The starting design was a nanobody that set all three CDR loops against its target, a short-chain dehydrogenase/reductase (SDR) from Halobacteria.

Target sequence: MRSDSTAVVTGGGRGIGQAIAVELAKDGADVVLAGIDEGGMEETVSLIESEGQRAIDQYTDLKHYESVQSSIDTALEEFESIDILVNNAGIAGPTASCEEVSVEEWDDTIDVNLRGPFFACKEVLPVMKAQQYGRIVNVASVTGKRPLEQRTPYAATKMGLIGFTRTLAAEVGEYNINVNAICPGSVDGPRIRRVFEQKAESTGQSYEDVRQAAESESPRGELVEREDIAELAAFLCSDESERITGQDLNVSAGKVMY

Starting nanobody: QVQLQESGGGLVQPGGSLRLSCTASESIYDFDSVGWYRQISGKERELVARINLNSNSTDYSDSVKGRFTITRDNTKNTVYLQMNSLKRGDTAVYYCNANLDYERGLAFIWGQGTQVTVSS

Structure prediction before any mutation:
Amino acid sequence: MRSDSTAVVTGGGRGIGQAIAVELAKDGADVVLAGIDEGGMEETVSLIESEGQRAIDQYTDLKHYESVQSSIDTALEEFESIDILVNNAGIAGPTASCEEVSVEEWDDTIDVNLRGPFFACKEVLPVMKAQQYGRIVNVASVTGKRPLEQRTPYAATKMGLIGFTRTLAAEVGEYNINVNAICPGSVDGPRIRRVFEQKAESTGQSYEDVRQAAESESPRGELVEREDIAELAAFLCSDESERITGQDLNVSAGKVMY
Amino acid sequence: QVQLQESGGGLVQPGGSLRLSCTASESIYDFDSVGWYRQISGKERELVARINLNSNSTDYSDSVKGRFTITRDNTKNTVYLQMNSLKRGDTAVYYCNANLDYERGLAFIWGQGTQVTVSS
């Protein structure tokens, strides 16, 4: 990780985004948290400051271009550069047969998961080009590479991020800007544990049996940890990965190999 | 386990207003959405309003659009339903629901409900 780096992280108030923000701070970055989870962002600011780095949080609604624009302007006022952009914010979208997905739910999913990362990139790229340096990491998913029934809007956005990543990397490589995607599998945390609890209760299975079944779906026999994602993100943002660009890297404990 | 508690129901005249509250016993940030459903006597439970916790997008049934507003207070783990221009047809038990949709399945929590009665 370069010292004196400034990172913008979307969705940094909890989960994977929080872990990435903290890992970048451990590597010497100051961090701007851009999102709508004000309480969670305050927590992340405290964690980053405990690592000896500066952090600010900025309310940012990714559905609105002017909100993204304002957040990037604030980042530049505070830190004078933007070296790293992590597009992590996202929503699950609806669970429904494709024809039963409402237009509004479809639009909401597209706007946050795909249009928002475009807005952020649109704003940071002129800065990164002038700097002749940048690292962009898009948090996609293995969903879409592997089908997930009833999740067409989510899958479309996460696969769209991969196409966006590849094309943008080709455009900006001459400016010393790398663009990569990370594709998480099933990540351990409060969300998946609640799903395991619900399934155990509804089926009469023990929690441990439900969890074991999910774990056995990968060659490693494990769920992914948010720190696994964060460590790869920090590596992709470092000088050690200078020649890695345009890639979509799975972190799935081997569940998805393509 | 997270529990949801509704409050704010009661008796009101047509054209009146009520504000329902749904307070979670602990953080609900791990859920995707919180919504209000109602069960009119003799009918199936139906969606009234829903807010996505990760986008702040809202969704309303046609029968309440323009009259009801769902909002949230992140500092209090509370979601509100402001009900204006109430009609006799709005009489129902109103339930709060928190929903989590994850690749491995669903998780959800229902409150116990609060009665809203619109009569003169």

CDR1 presented Asp30 and Asp32 to the target's Arg194 and Arg191, CDR2 hydrogen-bonded to target Lys63 and Asp108, and CDR3 lay along the target helix bearing Arg191, Val195 and Gln198. Numbering is sequential along each chain, not by an antibody scheme. All structures and outcomes here were computational predictions, and none was measured in a laboratory.

## Step 1: Positions 29, 106 and 108

Tyr29Arg, Leu106Glu and Phe108Arg came first. The backbones of Tyr29 and Phe108 had hydrogen-bonded to target Arg14 and Gln198, respectively, while Leu106 only grazed the helix. The variant was expected to be a weaker binder. Arg29 gained salt bridges to target Asp37 and Glu43, but the Gln198 bond disappeared, as did Asp32's bridge to target Arg191. These losses may have outweighed the gains.

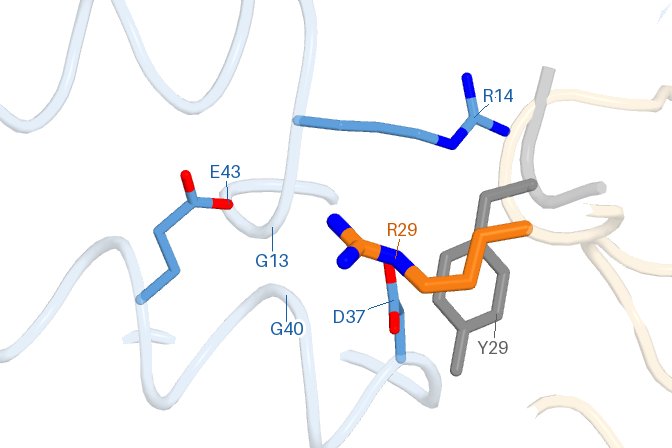
Tyr29Arg near target Arg14, Asp37 and Glu43, with the old side chain gray, the new one orange and target residues blue. Only one of the repeated predictions is pictured each time, with dashes for its possible hydrogen bonds; the discussion ignores those that don't recur across predictions.

## Step 2: Position 105

Gly105Leu altered a CDR3 residue that had scarcely reached target Val195. The mutation was predicted to stabilize the complex, and this design became the incumbent. Leu105 packed against target Val195 and Phe196, probably covering hydrophobic surface that glycine had left open.

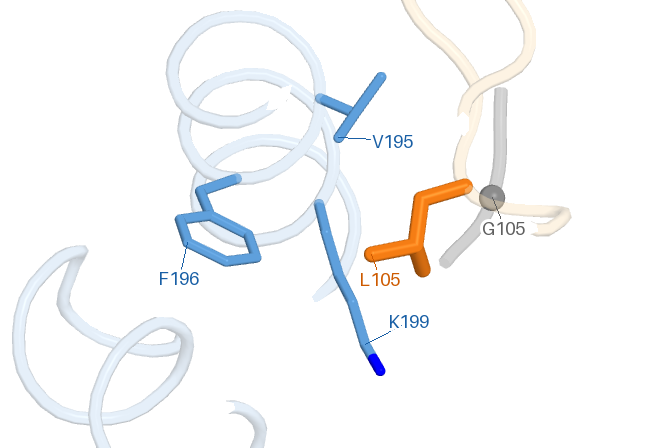
Gly105Leu beside target Val195, Phe196 and Lys199.

## Step 3: Position 30

Asp30Ser replaced a residue that lay against target Pro190, bonded through its backbone to Arg191 and formed a salt bridge with Arg194. A weaker binder was expected, so the incumbent stood. Ser30 made only a hydrogen bond to Arg194, suggesting that this arginine-rich patch preferred a negative charge.

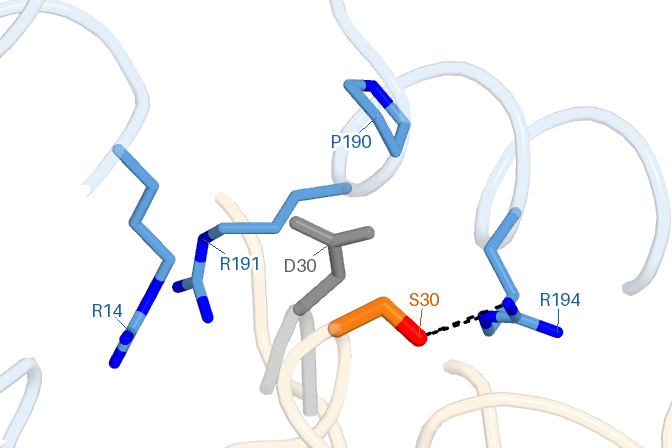
Asp30Ser among target Arg14, Pro190, Arg191 and Arg194.

## Step 4: Positions 30, 54 and 55

Asp30Glu was combined with Asn54Ile and Ser55Thr. Asp30 had paired with target Arg194, Asn54 had hydrogen-bonded to target Arg14, and Ser55 to target Lys63 and Asp108. Together the mutations were predicted to destabilize the complex and were dropped. Ile54 and Thr55 both packed on target Ile91, but all these polar links were gone, which the added packing apparently did not offset.

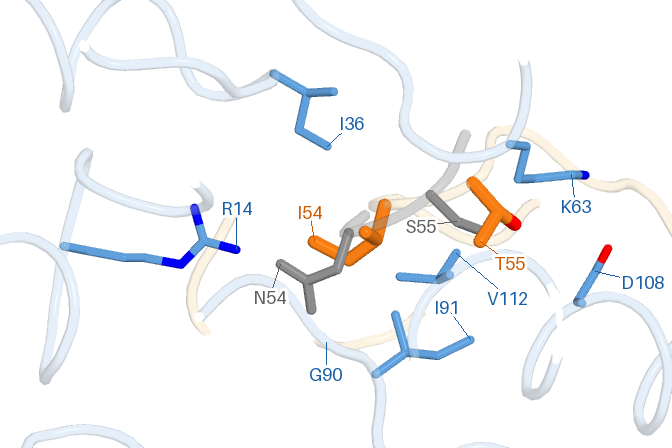
Ser55Thr and Asn54Ile near target Arg14, Lys63, Ile91 and Asp108.

## Step 5: Positions 31, 103 and 108

The next step joined Phe31Gln, Glu103Leu and Phe108Tyr. Phe31 had rested on target Arg194, Glu103 had hydrogen-bonded to target Ser186, and Phe108 now only brushed target Gln198. The result was expected to be a much weaker binder. Gln31 hardly met Arg194, and Leu103 touched Ser186 but could not hydrogen-bond through its side chain. Either loss could have been responsible.

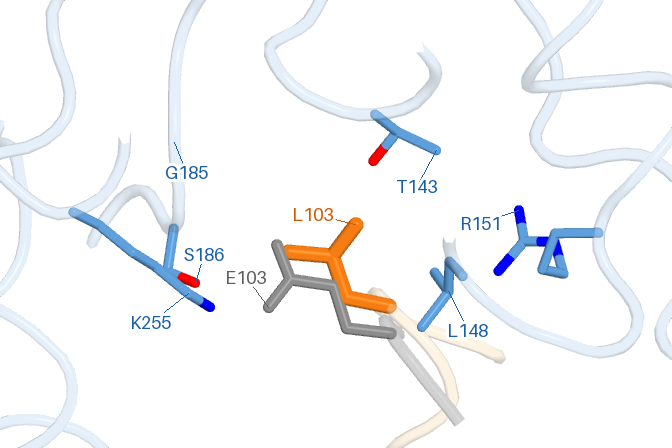
Glu103Leu near target Leu148, Arg151, Ser186 and Lys255.

## Step 6: Positions 50 and 55

Arg50Pro and Ser55Asn changed CDR2, where Arg50 formed a salt bridge with target Glu105 and Ser55 bonded to target Lys63 and Asp108. The pair was predicted to destabilize the complex greatly. Pro50 found no lasting partner, and Asn55 kept the Asp108 bond but lost the one to Lys63. Proline may also have disturbed the strand leading into the loop.

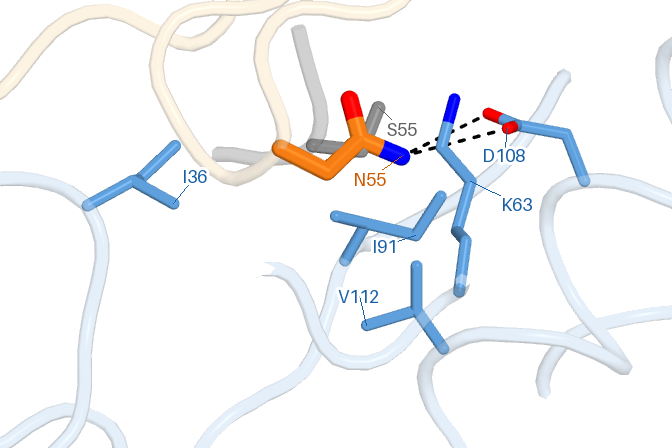
Ser55Asn beside target Lys63, Ile91, Asp108 and Val112.

## Step 7: Positions 100, 105 and 108

Leu100Phe, Leu105Tyr and Phe108Tyr were made together. Leu100 had packed on target Arg191, Arg194 and Val195, and Leu105 on Val195 and Phe196, while Phe108 contributed little contact. This variant was expected to be a weaker binder than the incumbent. Phe100 retained only Arg194, and Tyr105 exchanged Phe196 for a hydrogen bond to target Lys199. The rings perhaps fitted the helix less closely than the leucines.

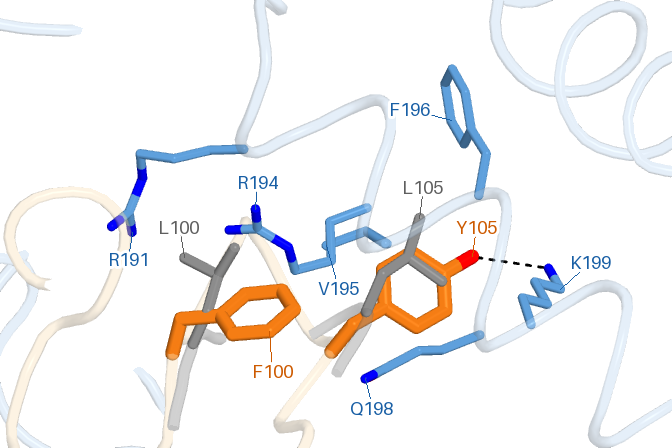
Leu105Tyr and Leu100Phe along target Arg191, Arg194, Val195, Phe196 and Lys199.

## Step 8: Positions 55, 100 and 108

Ser55Leu accompanied Leu100Ile and Phe108Tyr, replacing the serine bonded to target Lys63 and Asp108, the leucine on the helix and the phenylalanine near target Gln198. Marked destabilization of the complex was predicted. Ile100 and Tyr108 preserved the old contacts, whereas Leu55 lost its hydrogen bonds, as did the binder's Ser57. Disruption of this polar CDR2 network was the likeliest cause.

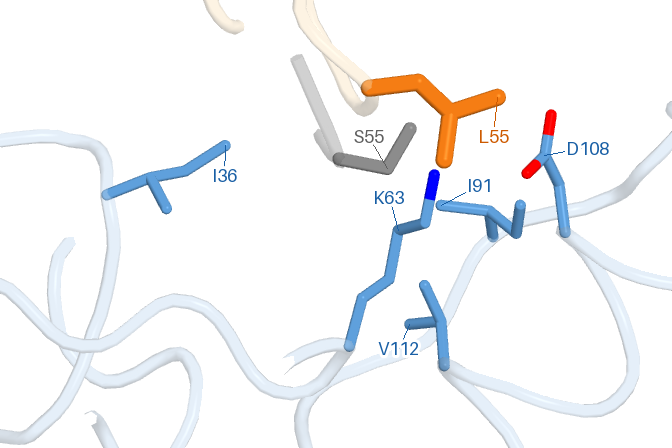
Ser55Leu against target Lys63, Ile91 and Asp108.

## Step 9: Positions 52, 102 and 106

Asn52Asp, Tyr102Lys and Leu106Val were tested next. Asn52 and Leu106 had been peripheral, while Tyr102 packed on target Arg191, Ile192 and Val195 and hydrogen-bonded to the backbone of Val187. The design was expected to be a far weaker binder, and it could not be placed reliably on the target. Replacing a well-packed ring with a positive charge beside Arg191 was a plausible, though unisolated, cause.

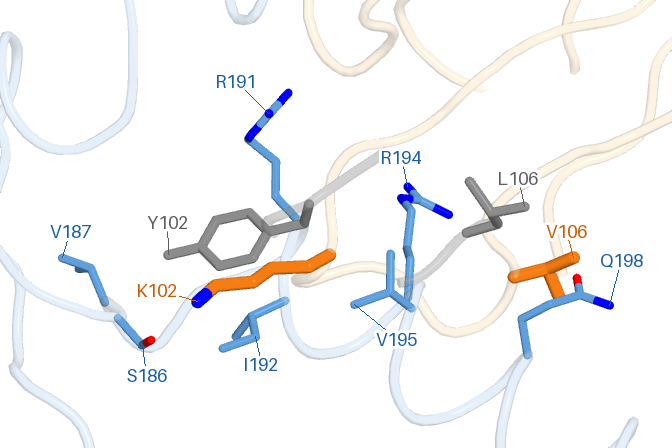
Tyr102Lys and Leu106Val near target Val187, Arg191, Ile192 and Val195, with the variant laid onto the earlier design's pose.

## Step 10: Positions 32, 103 and 105

Asp32Asn, Glu103Arg and Leu105Val changed residues that had engaged target Arg191, Ser186 and the Val195–Phe196 patch, respectively. They were predicted to destabilize the complex severely, and the binding geometry was too uncertain to assign contacts. Removing acids and adding an arginine probably suited this basic surface poorly, and the shorter valine may have contributed.

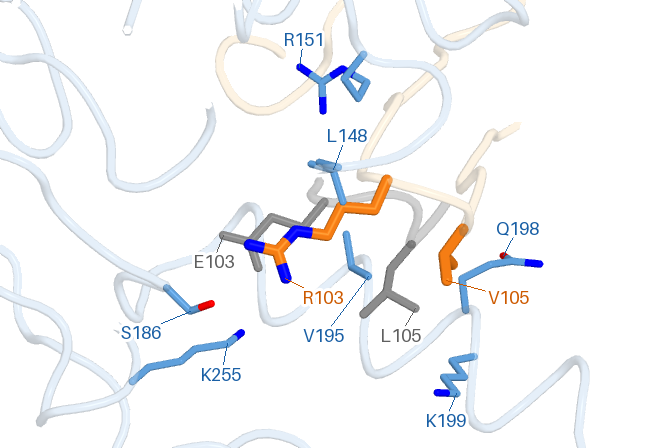
Glu103Arg and Leu105Val near target Arg151, Ser186, Val195 and Lys255.

## Step 11: Positions 29 and 101

Tyr29Phe was paired with Asp101Asn. Tyr29 had contacted target Arg14, and Asp101 had hydrogen-bonded to target Thr95 and formed a salt bridge with Arg151. The pair was expected to give a stronger binder and was carried forward. Phe29 added packing on target Asp37. Asn101 held Thr95 and Arg151 by hydrogen bonds and added others to target Gly93's backbone and to Arg191. An amide can donate as well as accept, which may have suited this loop, although neither mutation was tested alone.

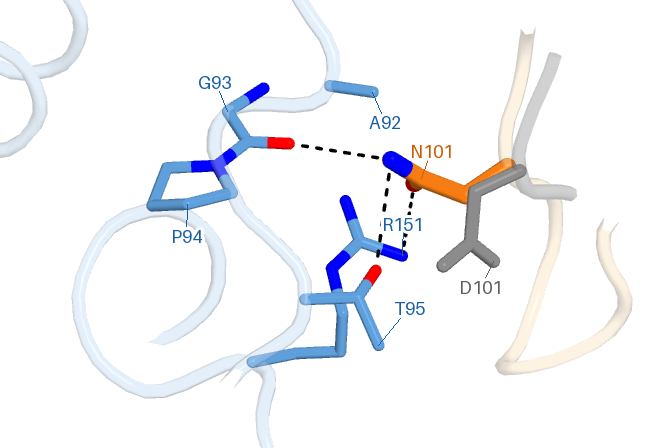
Asp101Asn beside target Gly93, Thr95 and Arg151.

## Step 12: Positions 53, 100 and 104

Leu53Ile, Leu100Thr and Arg104Gly followed. Leu53 had skimmed target Ile36, Leu100 had packed on target Arg194 and Val195, and Arg104 had lain on target Leu148 and paired with Glu149. Predicted to stabilize the complex, the set defined a new incumbent. Ile53 remained peripheral and Gly104 gave up the arginine's contacts, but Thr100 packed on the helix and hydrogen-bonded to Arg194. That bond may have helped, as may greater loop flexibility from glycine.

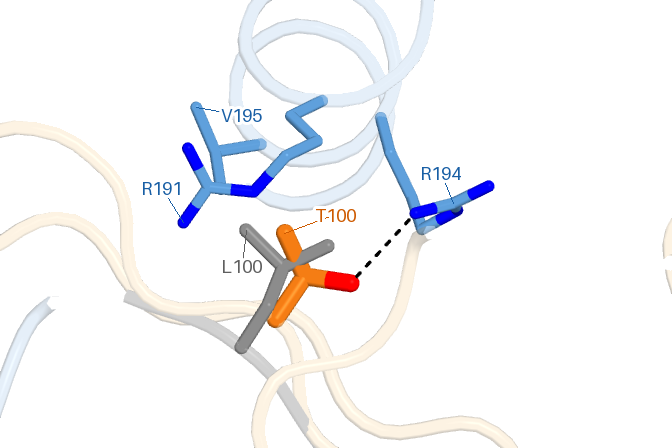
Leu100Thr against target Arg191, Arg194 and Val195.

## Step 13: Positions 30, 54 and 108

Asp30Glu and Asn54Ile returned, this time with Phe108Asn. Asp30 now had only a backbone bond to target Arg194, Asn54 still bonded to target Arg14, and Phe108 lay loosely by target Gln198. A stronger binder was expected, and all three mutations were kept. The longer Glu30 formed salt bridges with both Arg14 and Arg194, Ile54 packed on target Ile91, and the backbone of Asn108 bonded to Gln198. The contrast with step 4 might have reflected the retained Ser55, the new Asn108 or the intervening mutations.

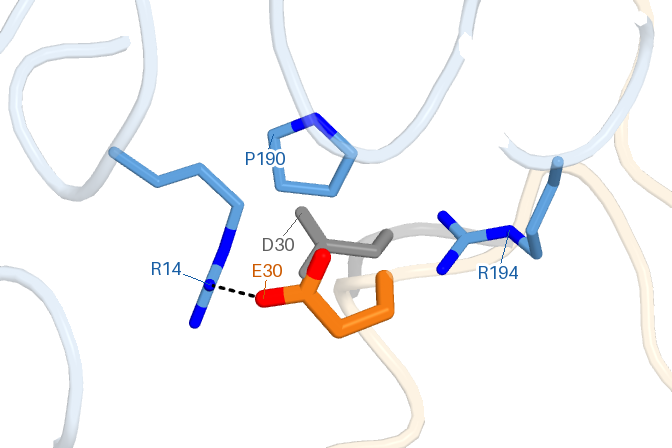
Asp30Glu near target Arg14, Pro190 and Arg194.

## Step 14: Positions 55 and 100

Ser55Asn and Thr100Trp enlarged the serine bonded to target Lys63 and Asp108 and the threonine seated by target Arg191, Arg194 and Val195. The prediction was a strongly destabilized complex. Asn55 bonded to target Glu104 and Asp108 but left Lys63, Trp100 lost Val195, and the binder's Glu30 and Phe31 both released Arg194. The added bulk probably shifted the nanobody.

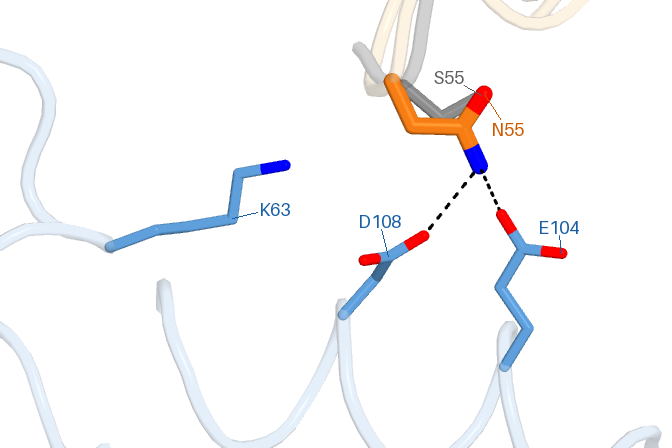
Ser55Asn near target Lys63, Glu104 and Asp108, with the old binder laid onto the new pose.

## Step 15: Position 107

Ala107Pro changed a residue packed against target Arg194, Val195 and Gln198. This mutation alone was expected to make a much weaker binder. Pro107 kept the same partners, so its own contacts did not explain the result. Elsewhere, Glu30 lost its bridge to Arg194 and Thr100 its packing on Val195, suggesting that proline's rigid backbone distorted CDR3.

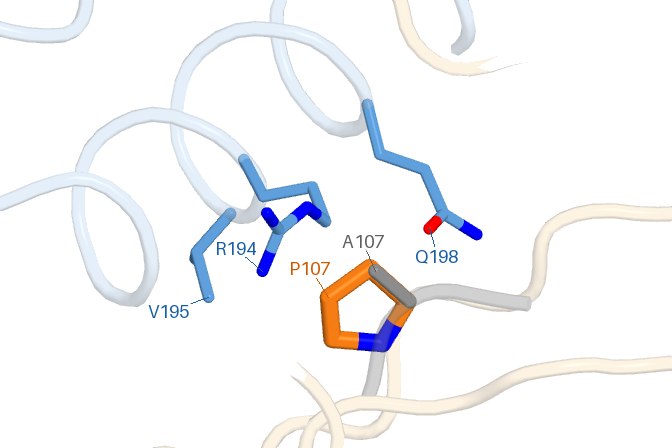
Ala107Pro against target Arg194, Val195 and Gln198.

## What the predictions favored

The best design was that of step 13, expected to be a far stronger binder than the start. It carried Tyr29Phe, Asp30Glu, Leu53Ile, Asn54Ile, Leu100Thr, Asp101Asn, Arg104Gly, Gly105Leu and Phe108Asn.

Final nanobody: QVQLQESGGGLVQPGGSLRLSCTASESIFEFDSVGWYRQISGKERELVARINIISNSTDYSDSVKGRFTITRDNTKNTVYLQMNSLKRGDTAVYYCNANTNYEGLLANIWGQGTQVTVSS

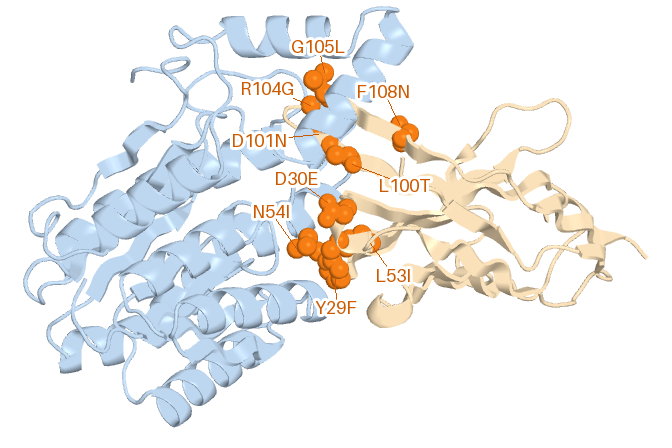
The final complex, with the target pale blue, the binder pale orange and side chains differing from the start as orange spheres.

The predictions favored acids at binder positions 30 and 32, facing target Arg14, Arg194 and Arg191, with phenylalanines packing at 29 and 31. Along the target helix they favored a compact Thr100, aromatic Tyr102, hydrophobic Leu105 and small Ala107, while Asn101 and Glu103 supplied hydrogen bonds to the target's Gly93–Thr95 loop and Ser186. In CDR2, Ile54 covered target Ile91, and the small, polar Ser55 and Ser57 held target Lys63 and Asp108.

The changes to avoid were loss of the CDR1 acids, larger residues at 55, aromatic rings at 100, positive charges at 102 or 103, and proline at 50 or 107. Only Gly105Leu, Asp30Ser and Ala107Pro were tested singly, so the remaining preferences were inferred from combined mutations and modelled contacts.